Q: What is the target, and where does the binder sit on it?

A: The target is SorB, the cytochrome subunit of sulfite dehydrogenase from Pseudomonadota. The site combines helical stretches bearing leucine and glutamine with loops rich in glycine and proline. A 94-residue minibinder meets it with four strands and a loop.

Q: Here is the target sequence: MIHSLSRLGAFTAVTFALAAPAAFAQSNDEMLELGREVFLERAEPACGLCHTLADAETDGGIGPILDELQPSTDQVRLAVTLGVGPMQPYTDLSEEEIEALAFYVATVTGGTVSEEEEDAEAAE

And here is the starting design: SKEELEELEEEAKEAIEKVFKKRNPGLEPKIIVLASEPNILVDVVYKDKKGEKEEIYFVLNMKGKVLYSWVNDDDLRELAEEMKEAVIEVLKKR

Predicted complex (target, then binder):
Amino acid sequence: MIHSLSRLGAFTAVTFALAAPAAFAQSNDEMLELGREVFLERAEPACGLCHTLADAETDGGIGPILDELQPSTDQVRLAVTLGVGPMQPYTDLSEEEIEALAFYVATVTGGTVSEEEEDAEAAE
Amino acid sequence: SKEELEELEEEAKEAIEKVFKKRNPGLEPKIIVLASEPNILVDVVYKDKKGEKEEIYFVLNMKGKVLYSWVNDDDLRELAEEMKEAVIEVLKKR
């Protein structure tokens, strides 16, 4: 009979709806948004009180101008985690908030974004 | 390259340690050097003979311009200048 004949080739009309994983683009946008929020609001004291950063529209003058400094993600992480100079450590920020802050500041100033272990793509 | 930046960090750390030990024999500094284009970050922390924390912090660009400099004690300004000069010399040899 025709059962086995008709089943095979016709309908591997396979929905090739392979969802393209655009997750990396969304993760970067989410990290930038979180990092900006940490910079402006979550960090206490807010980073913009002491730092000028053009993207965040802050003009604090106590600390270095971040657009001139162009810090790397590693340099931001060090400063926030351990404190450097007059900047005390931010012990109340989560690791996710610190990573987002570091990614944001480095990205918007043109500093080096580390790709070793802190890649947002790996953090899906 | 990463190898060149790592070599720069080691050379700068050695130069800073040499300057530190000349002025502070017997004390042990914690020296952090993070080099990344376009700048090099240096943080030097130690306890003085009274057990008080001292800190010298500065950032240079790769051409040796001082972008930021800070000491927690005014008595450290000369030591900090010597350290910056030592790092600038390392940058010039590249």

What kind of evidence is there for comparing candidates?

A: All structures and outcomes here are computed predictions, untested by experiment. Each candidate is made from the working design, the best so far, and compared with it.

Q: How does A35P/E37P fare?

A: It is disfavored by the calculation. Binder position 35, in the first strand, has no steady contact as alanine or proline, and loop residue Pro37 keeps the backbone hydrogen bond that Glu37 makes to target Thr112. Between them, Ser36 switches its hydrogen bond from target Thr112 to Ser72. These small changes do not clearly explain the decline.

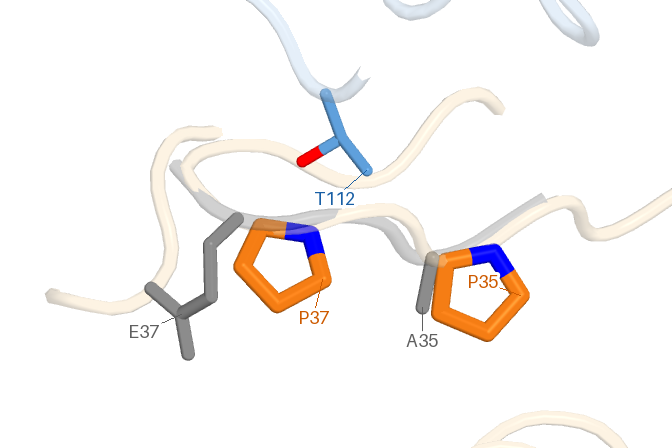
E37P and A35P near target Thr112, with old side chains gray, new ones orange and target residues blue. Each close-up shows one of several predicted models, with close polar atoms joined by dashes; the discussion ignores those that don't recur across predictions.

Q: What about S36N/N39L?

A: This is a far poorer predicted binder, with no reliable placement on the target. In the working design, Ser36 hydrogen bonds to target Thr112, while Asn39, in the second strand, bonds to target Gln75 and the backbone of Leu69 and Gln70. A leucine side chain cannot make such bonds, a plausible cause, though S36N may contribute.

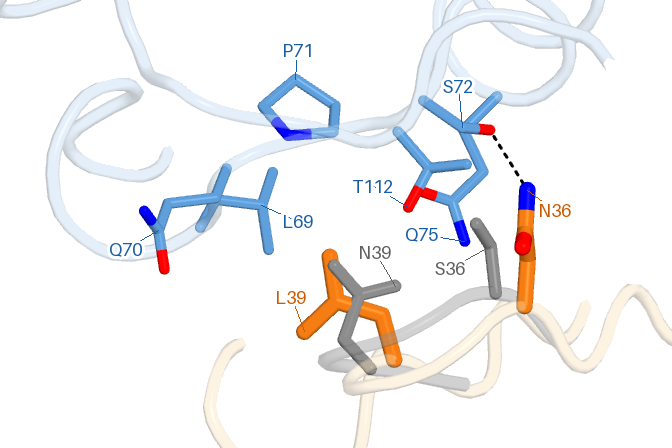
N39L and S36N with target Leu69, Gln70, Gln75 and Thr112.

Q: And E37Y/N39F/L41Y/Y68L?

A: The calculation strongly disfavors it and finds no dependable pose. Aromatic rings replace binder Glu37, Asn39 and Leu41, the last of which normally rests against target Gln75. They may crowd this polar patch while removing the asparagine's bonds. The binder's fourth strand also loses the Tyr68 ring that lies on target Pro64.

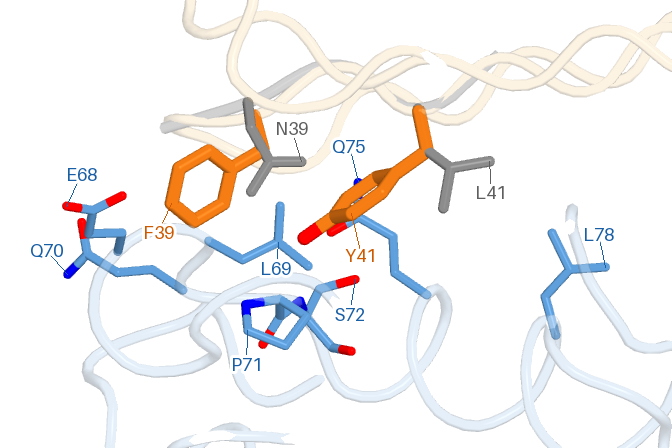
L41Y and N39F laid onto the working design's pose, near target Leu69, Gln70, Gln75 and Leu78.

Q: What happens with E37D/N39D/E55D/Y68P?

A: Predicted binding is much poorer, and the binder's position is uncertain. Aspartate resembles binder Asn39 in shape, but its charged side chain cannot donate a hydrogen bond. Shortening Glu55, in the third strand, may put the backbone of target Gly85 out of reach, and proline at binder position 68 could distort its strand.

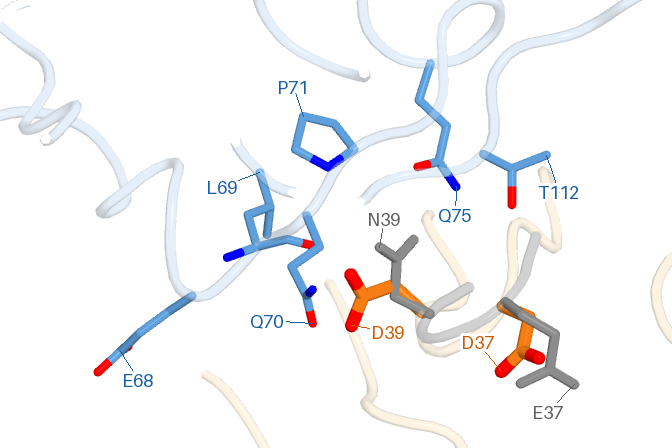
N39D and E37D superimposed on the working design's pose, near target Leu69, Gln70, Gln75 and Thr112.

Q: How does K2R/N39Q/Y57I/V59M compare?

A: It is heavily disfavored, without a trustworthy pose. Glutamine keeps the amide of binder Asn39 but may carry it too far out. The third strand changes too, where Tyr57 lies against target Val84 and Gly85, and binder Val59 against target Leu69. Binder Lys2, in the first helix, has no steady contact to lose.

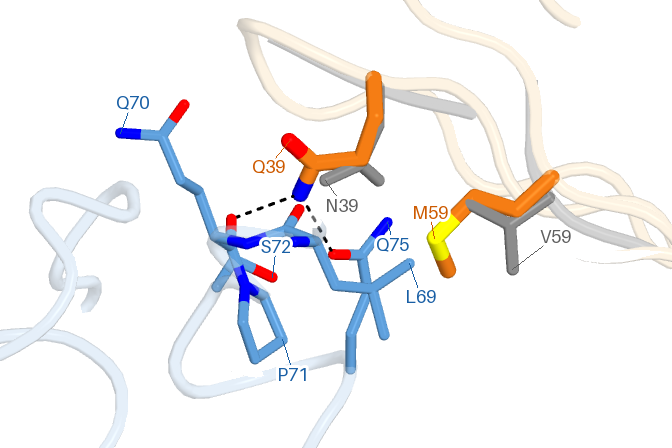
N39Q and V59M beside target Leu69, Gln70 and Gln75.

Q: What does E10K/E37P/Y57F/K84I do?

A: The prediction is about level, so the working design stays. Binder Phe57 covers target Val84 and Gly85 as tyrosine does, suggesting that the hydroxyl is dispensable. Binder Pro37 retains the backbone bond to target Thr112, and binder Ser36 again turns to target Ser72. Positions 10 and 84, in the binder's helices, make no lasting contact either way.

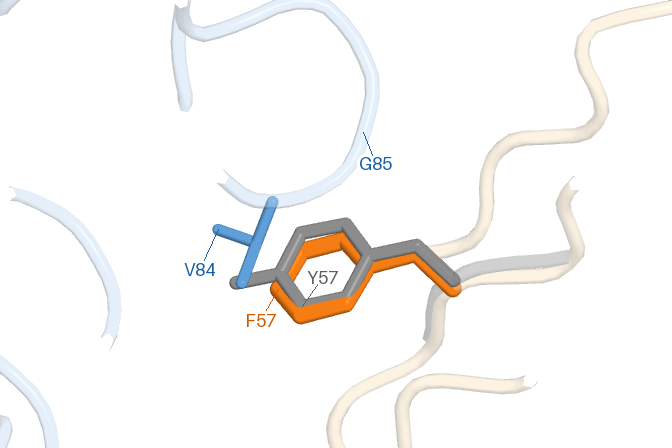
Y57F against target Val84 and Gly85.

Q: What about S36Y/L67M?

A: It is a much poorer predicted binder and cannot be placed with confidence. Tyrosine may be too bulky where the small binder Ser36 bonds to target Thr112. In the fourth strand, flexible methionine replaces the Leu67 that meets target Leu69. Either mutation could be responsible.

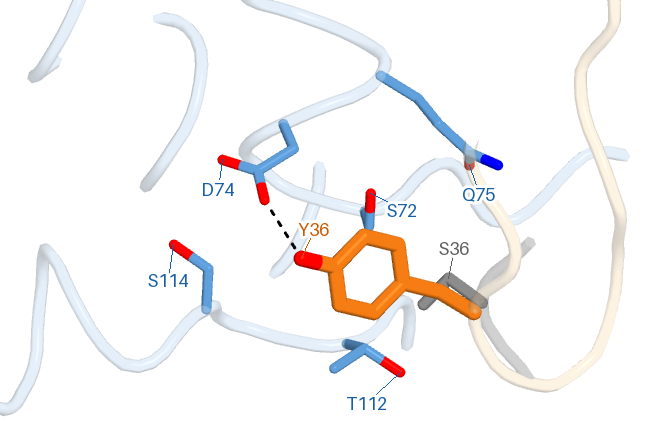
S36Y among target Ser72, Asp74, Gln75 and Thr112.

Q: And E37P/E55N/Y57F/Y68F?

A: This is strongly disfavored, although a pose remains. Binder Asn55 only grazes target Gly85, losing the glutamate's bond to that backbone. Binder Pro37 and Phe57 preserve their positions' contacts, and Phe68 touches target Gly63 as well as Pro64. Elsewhere, binder Ile32 and Pro38 come away from target Leu78 and Gln70, and binder Ser36 trades target Thr112 for Ser72. The scattered losses suggest a looser fit overall.

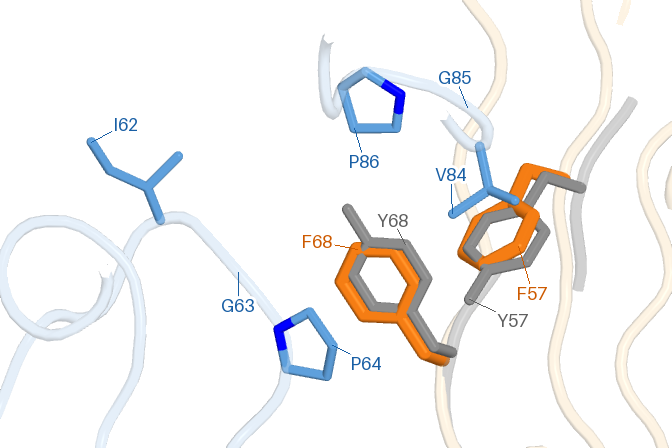
Y68F and Y57F with target Gly63, Pro64, Val84 and Gly85.

Q: How does L34M/N39D/Y57I/Y68F come out?

A: It is far poorer as a predicted binder, with no settled pose. Leu34, in the binder's first strand, normally nestles against target Gln75 and Leu78, and methionine may fit less snugly. The candidate also gives up the donor group of Asn39 and the flat ring of Tyr57 while trimming Tyr68, so no single cause stands out.

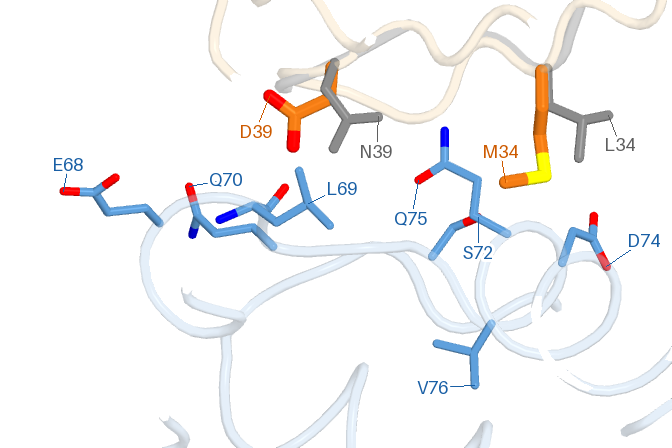
N39D and L34M laid onto the working design's pose, near target Leu69, Gln70, Asp74 and Gln75.

Q: What is the result for S36G/V59I/Y68K/W70Y?

A: The calculation disfavors it by a wide margin and leaves the docking unresolved. Binder Tyr68 ordinarily sits on target Pro64, and binder Trp70 on target Gly85 and Pro86. Aromatic faces suit proline rings and exposed glycine backbone, so removing one and shrinking the other may be costly. The binder also loses the Ser36 hydroxyl and gains bulk at position 59.

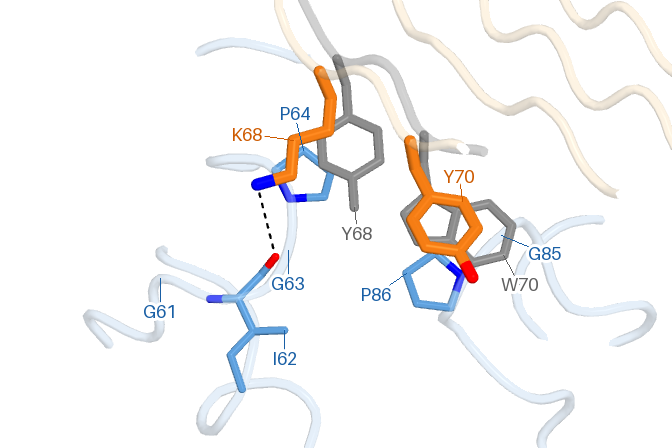
Y68K and W70Y with target Gly63, Pro64, Gly85 and Pro86.

Q: What about L41S/E55F?

A: It is a poorer predicted binder. Binder Ser41 hydrogen bonds to target Gln75 in place of the leucine's packing. Binder Phe55 finds no stable partner, forfeiting the bond to target Gly85, and binder Ser36 lets go of target Thr112. The new bond apparently does not repay these losses.

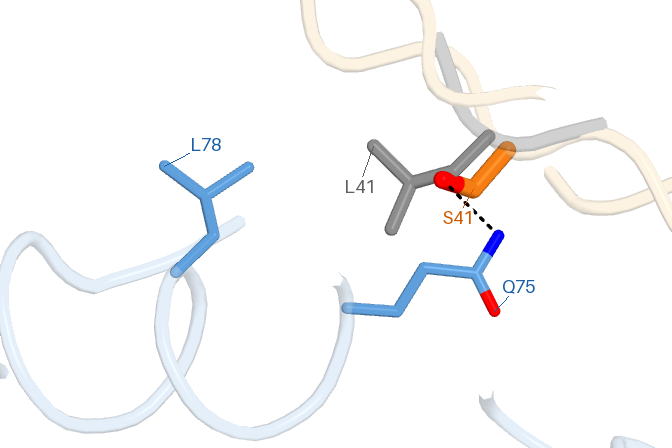
L41S beside target Gln75 and Leu78.

Q: And E28D/Y57F?

A: The calculation is essentially indifferent, and neither mutation is carried forward. Binder loop position 28 makes no steady contact, and Phe57 again lies on target Val84 and Gly85, supporting the idea that the ring is enough. Binder Ile32 and Ser36 lose their contacts with target Leu78 and Thr112 at no evident net cost.

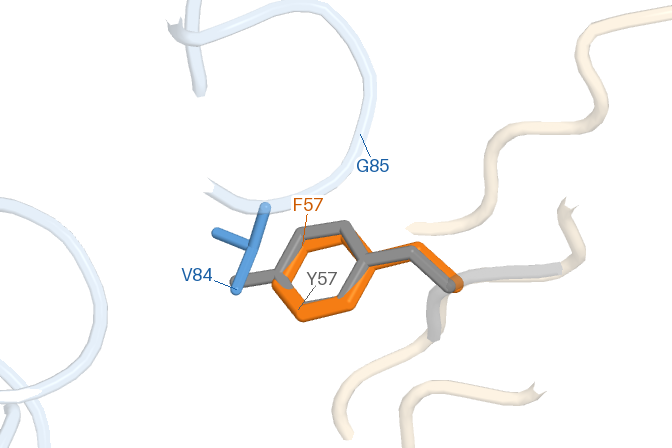
Y57F next to target Val84 and Gly85.

Q: How does K2A/Y57R fare?

A: It is sharply disfavored, and no credible pose emerges. Since binder Lys2 has no steady role at the interface, Y57R is the likelier cause. A flexible, charged arginine is probably a poor substitute for a ring over target Val84 and Gly85.

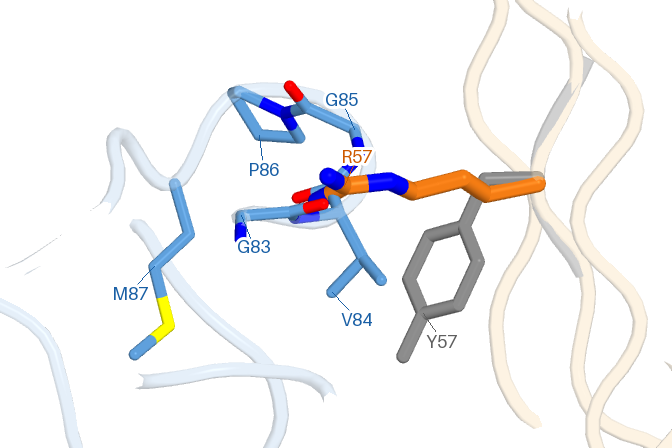
Y57R superimposed on the working design's pose, near target Val84, Gly85 and Pro86.

Q: What does E37T/N39M give?

A: It gives a poorer predicted binder that still docks. Binder Met39 lies against target Leu69, Pro71 and Gln75 and bonds to Gln75 through its own backbone, but the asparagine's bonds to the target backbone are gone. Binder Thr37 merely brushes target Gln70 and Thr112, without the earlier hydrogen bond, and binder Val59 leaves target Leu69. Nonpolar packing seems an incomplete replacement for the polar contacts.

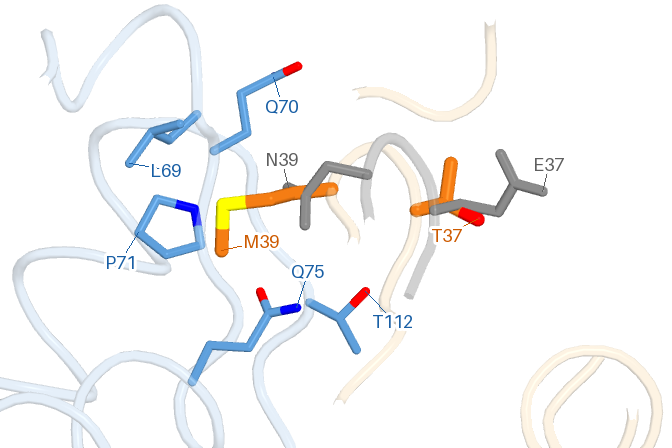
N39M and E37T with target Leu69, Gln70, Pro71, Gln75 and Thr112.

Q: What about N39I/W70H?

A: The calculation strongly disfavors the pair, with no reliable pose. Isoleucine lacks the hydrogen-bonding amide of binder Asn39, and histidine offers target Gly85 and Pro86 a smaller, more polar face than binder Trp70 does. Both losses may matter.

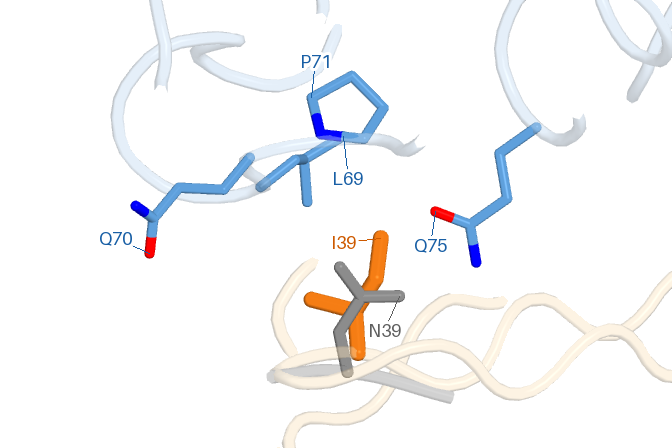
N39I beside target Leu69, Gln70, Pro71 and Gln75.

Q: And L34I/D43F?

A: Predicted binding is far poorer, and the placement is doubtful. Isoleucine branches closer to the backbone than binder Leu34, which may spoil the fit against target Gln75 and Leu78. Asp43, in the binder's second strand, only skims target Gly83, Val84 and Gly85, and there may be no room for phenylalanine.

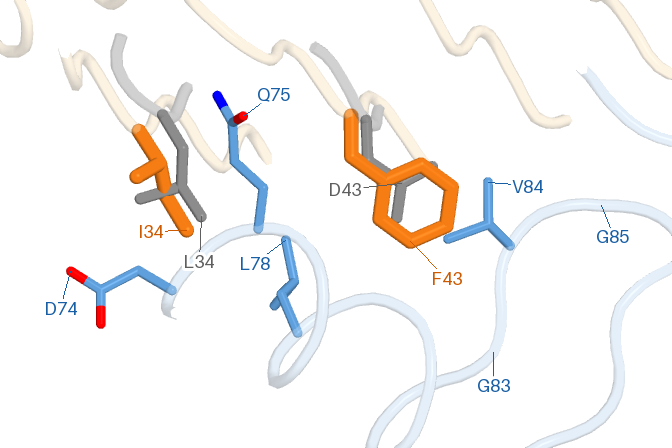
L34I and D43F with target Gln75, Leu78, Val84 and Gly85.

Q: How does D43T/L67F compare?

A: It is heavily disfavored and has no well-defined pose. Phenylalanine may fit target Leu69 less well than binder Leu67 does, which would agree with the candidate containing L67M. Neither candidate isolates that position, however, and this one also removes the charge of binder Asp43.

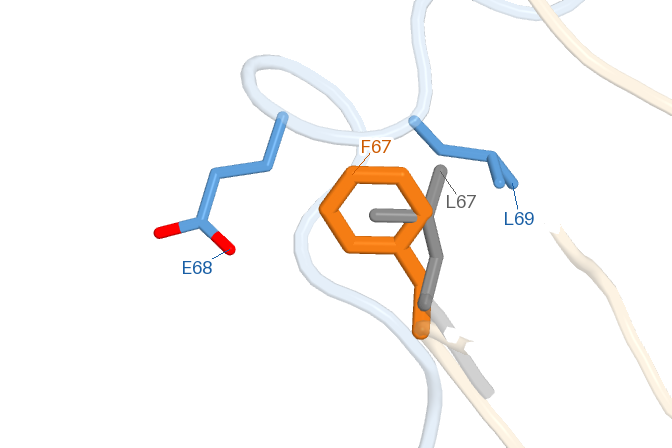
L67F near target Glu68 and Leu69.

Q: What happens with E37P/P38N?

A: It is a far better predicted binder and becomes the working design. Binder Pro37 rests against target Thr112 in place of the backbone hydrogen bond, and binder Asn38 lies against target Gln70 as the old proline does. Binder Ser36 loses its bond to target Thr112, while binder Tyr68 gains one to the backbone of target Ile62.

Proline restricts the backbone, so moving it by one position may reshape the loop and let the sheet settle differently. Earlier candidates containing E37P bring no gain, which points to P38N or the pairing, but P38N never appears alone.

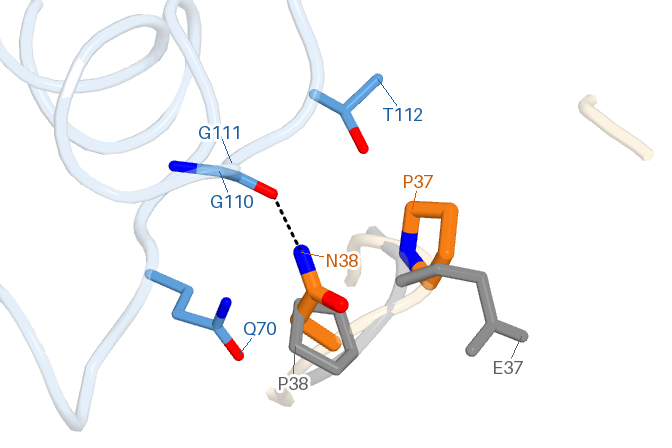
P38N and E37P with target Gln70, Gly110, Gly111 and Thr112.

Q: On that background, what does I16V/A35P/E55K/Y57F do?

A: It is favored by the calculation, and all four mutations are kept. Binder Lys55 bonds to the backbone of target Gly85, as glutamate does, and also packs against that residue. Binder Asp43 gains a bond to the same backbone, perhaps helped by having a positive neighbor in place of a negative one.

Binder Phe57 stays on target Val84 and Gly85. Binder position 35 still only grazes target Gln75, position 16 in the first helix has no steady contact, and binder Leu41 loses a contact with target Leu78. The gain belongs to the set as a whole.

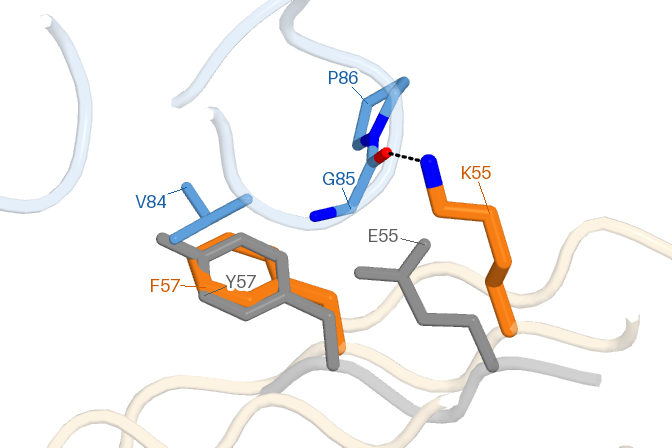
Y57F and E55K against target Val84, Gly85 and Pro86.

Q: Where does that leave the design?

A: The best overall carries I16V/A35P/E37P/P38N/E55K/Y57F. It is a far better predicted binder than the start, with a confidently modelled interface.

Its sequence is: SKEELEELEEEAKEAVEKVFKKRNPGLEPKIIVLPSPNNILVDVVYKDKKGEKEKIFFVLNMKGKVLYSWVNDDDLRELAEEMKEAVIEVLKKR

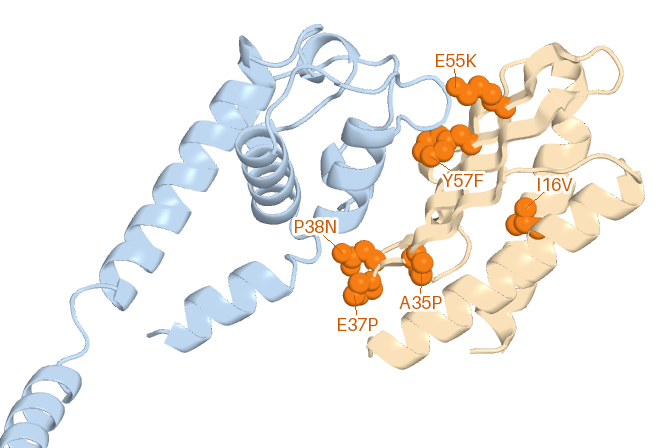
The whole final complex, with the target pale blue, the binder pale orange and side chains that differ from the start as orange spheres.

Q: What does this target want from a binder?

A: The predictions favor a polar anchor flanked by close packing. Binder Asn39 supplies a short amide that bonds to target Gln75 and the backbone of Leu69 and Gln70. Every candidate replacing it is disfavored, though each carries other mutations too. Around it, the favored designs keep aliphatic side chains: binder Ile32 and Leu34 on target Leu78, binder Leu34 and Leu41 on target Gln75, and binder Val59 and Leu67 on target Leu69.

Over the target's glycine-containing loops, the predictions favor aromatic faces: phenylalanine or tyrosine at binder position 57, along with Tyr68 and Trp70. They also favor a long polar side chain at binder position 55 that reaches target Gly85, with Lys55 and Asp43 sharing that role in the best design. In the binder's loop, Pro37 followed by Asn38 gives the largest predicted gain.

The combinations to avoid are those that remove the binder's Asn39 amide, strip or shrink those rings, or put large aromatics at binder positions 36, 41, 43, 55 or 67. Because the mutations come in groups, each of these preferences remains an inference.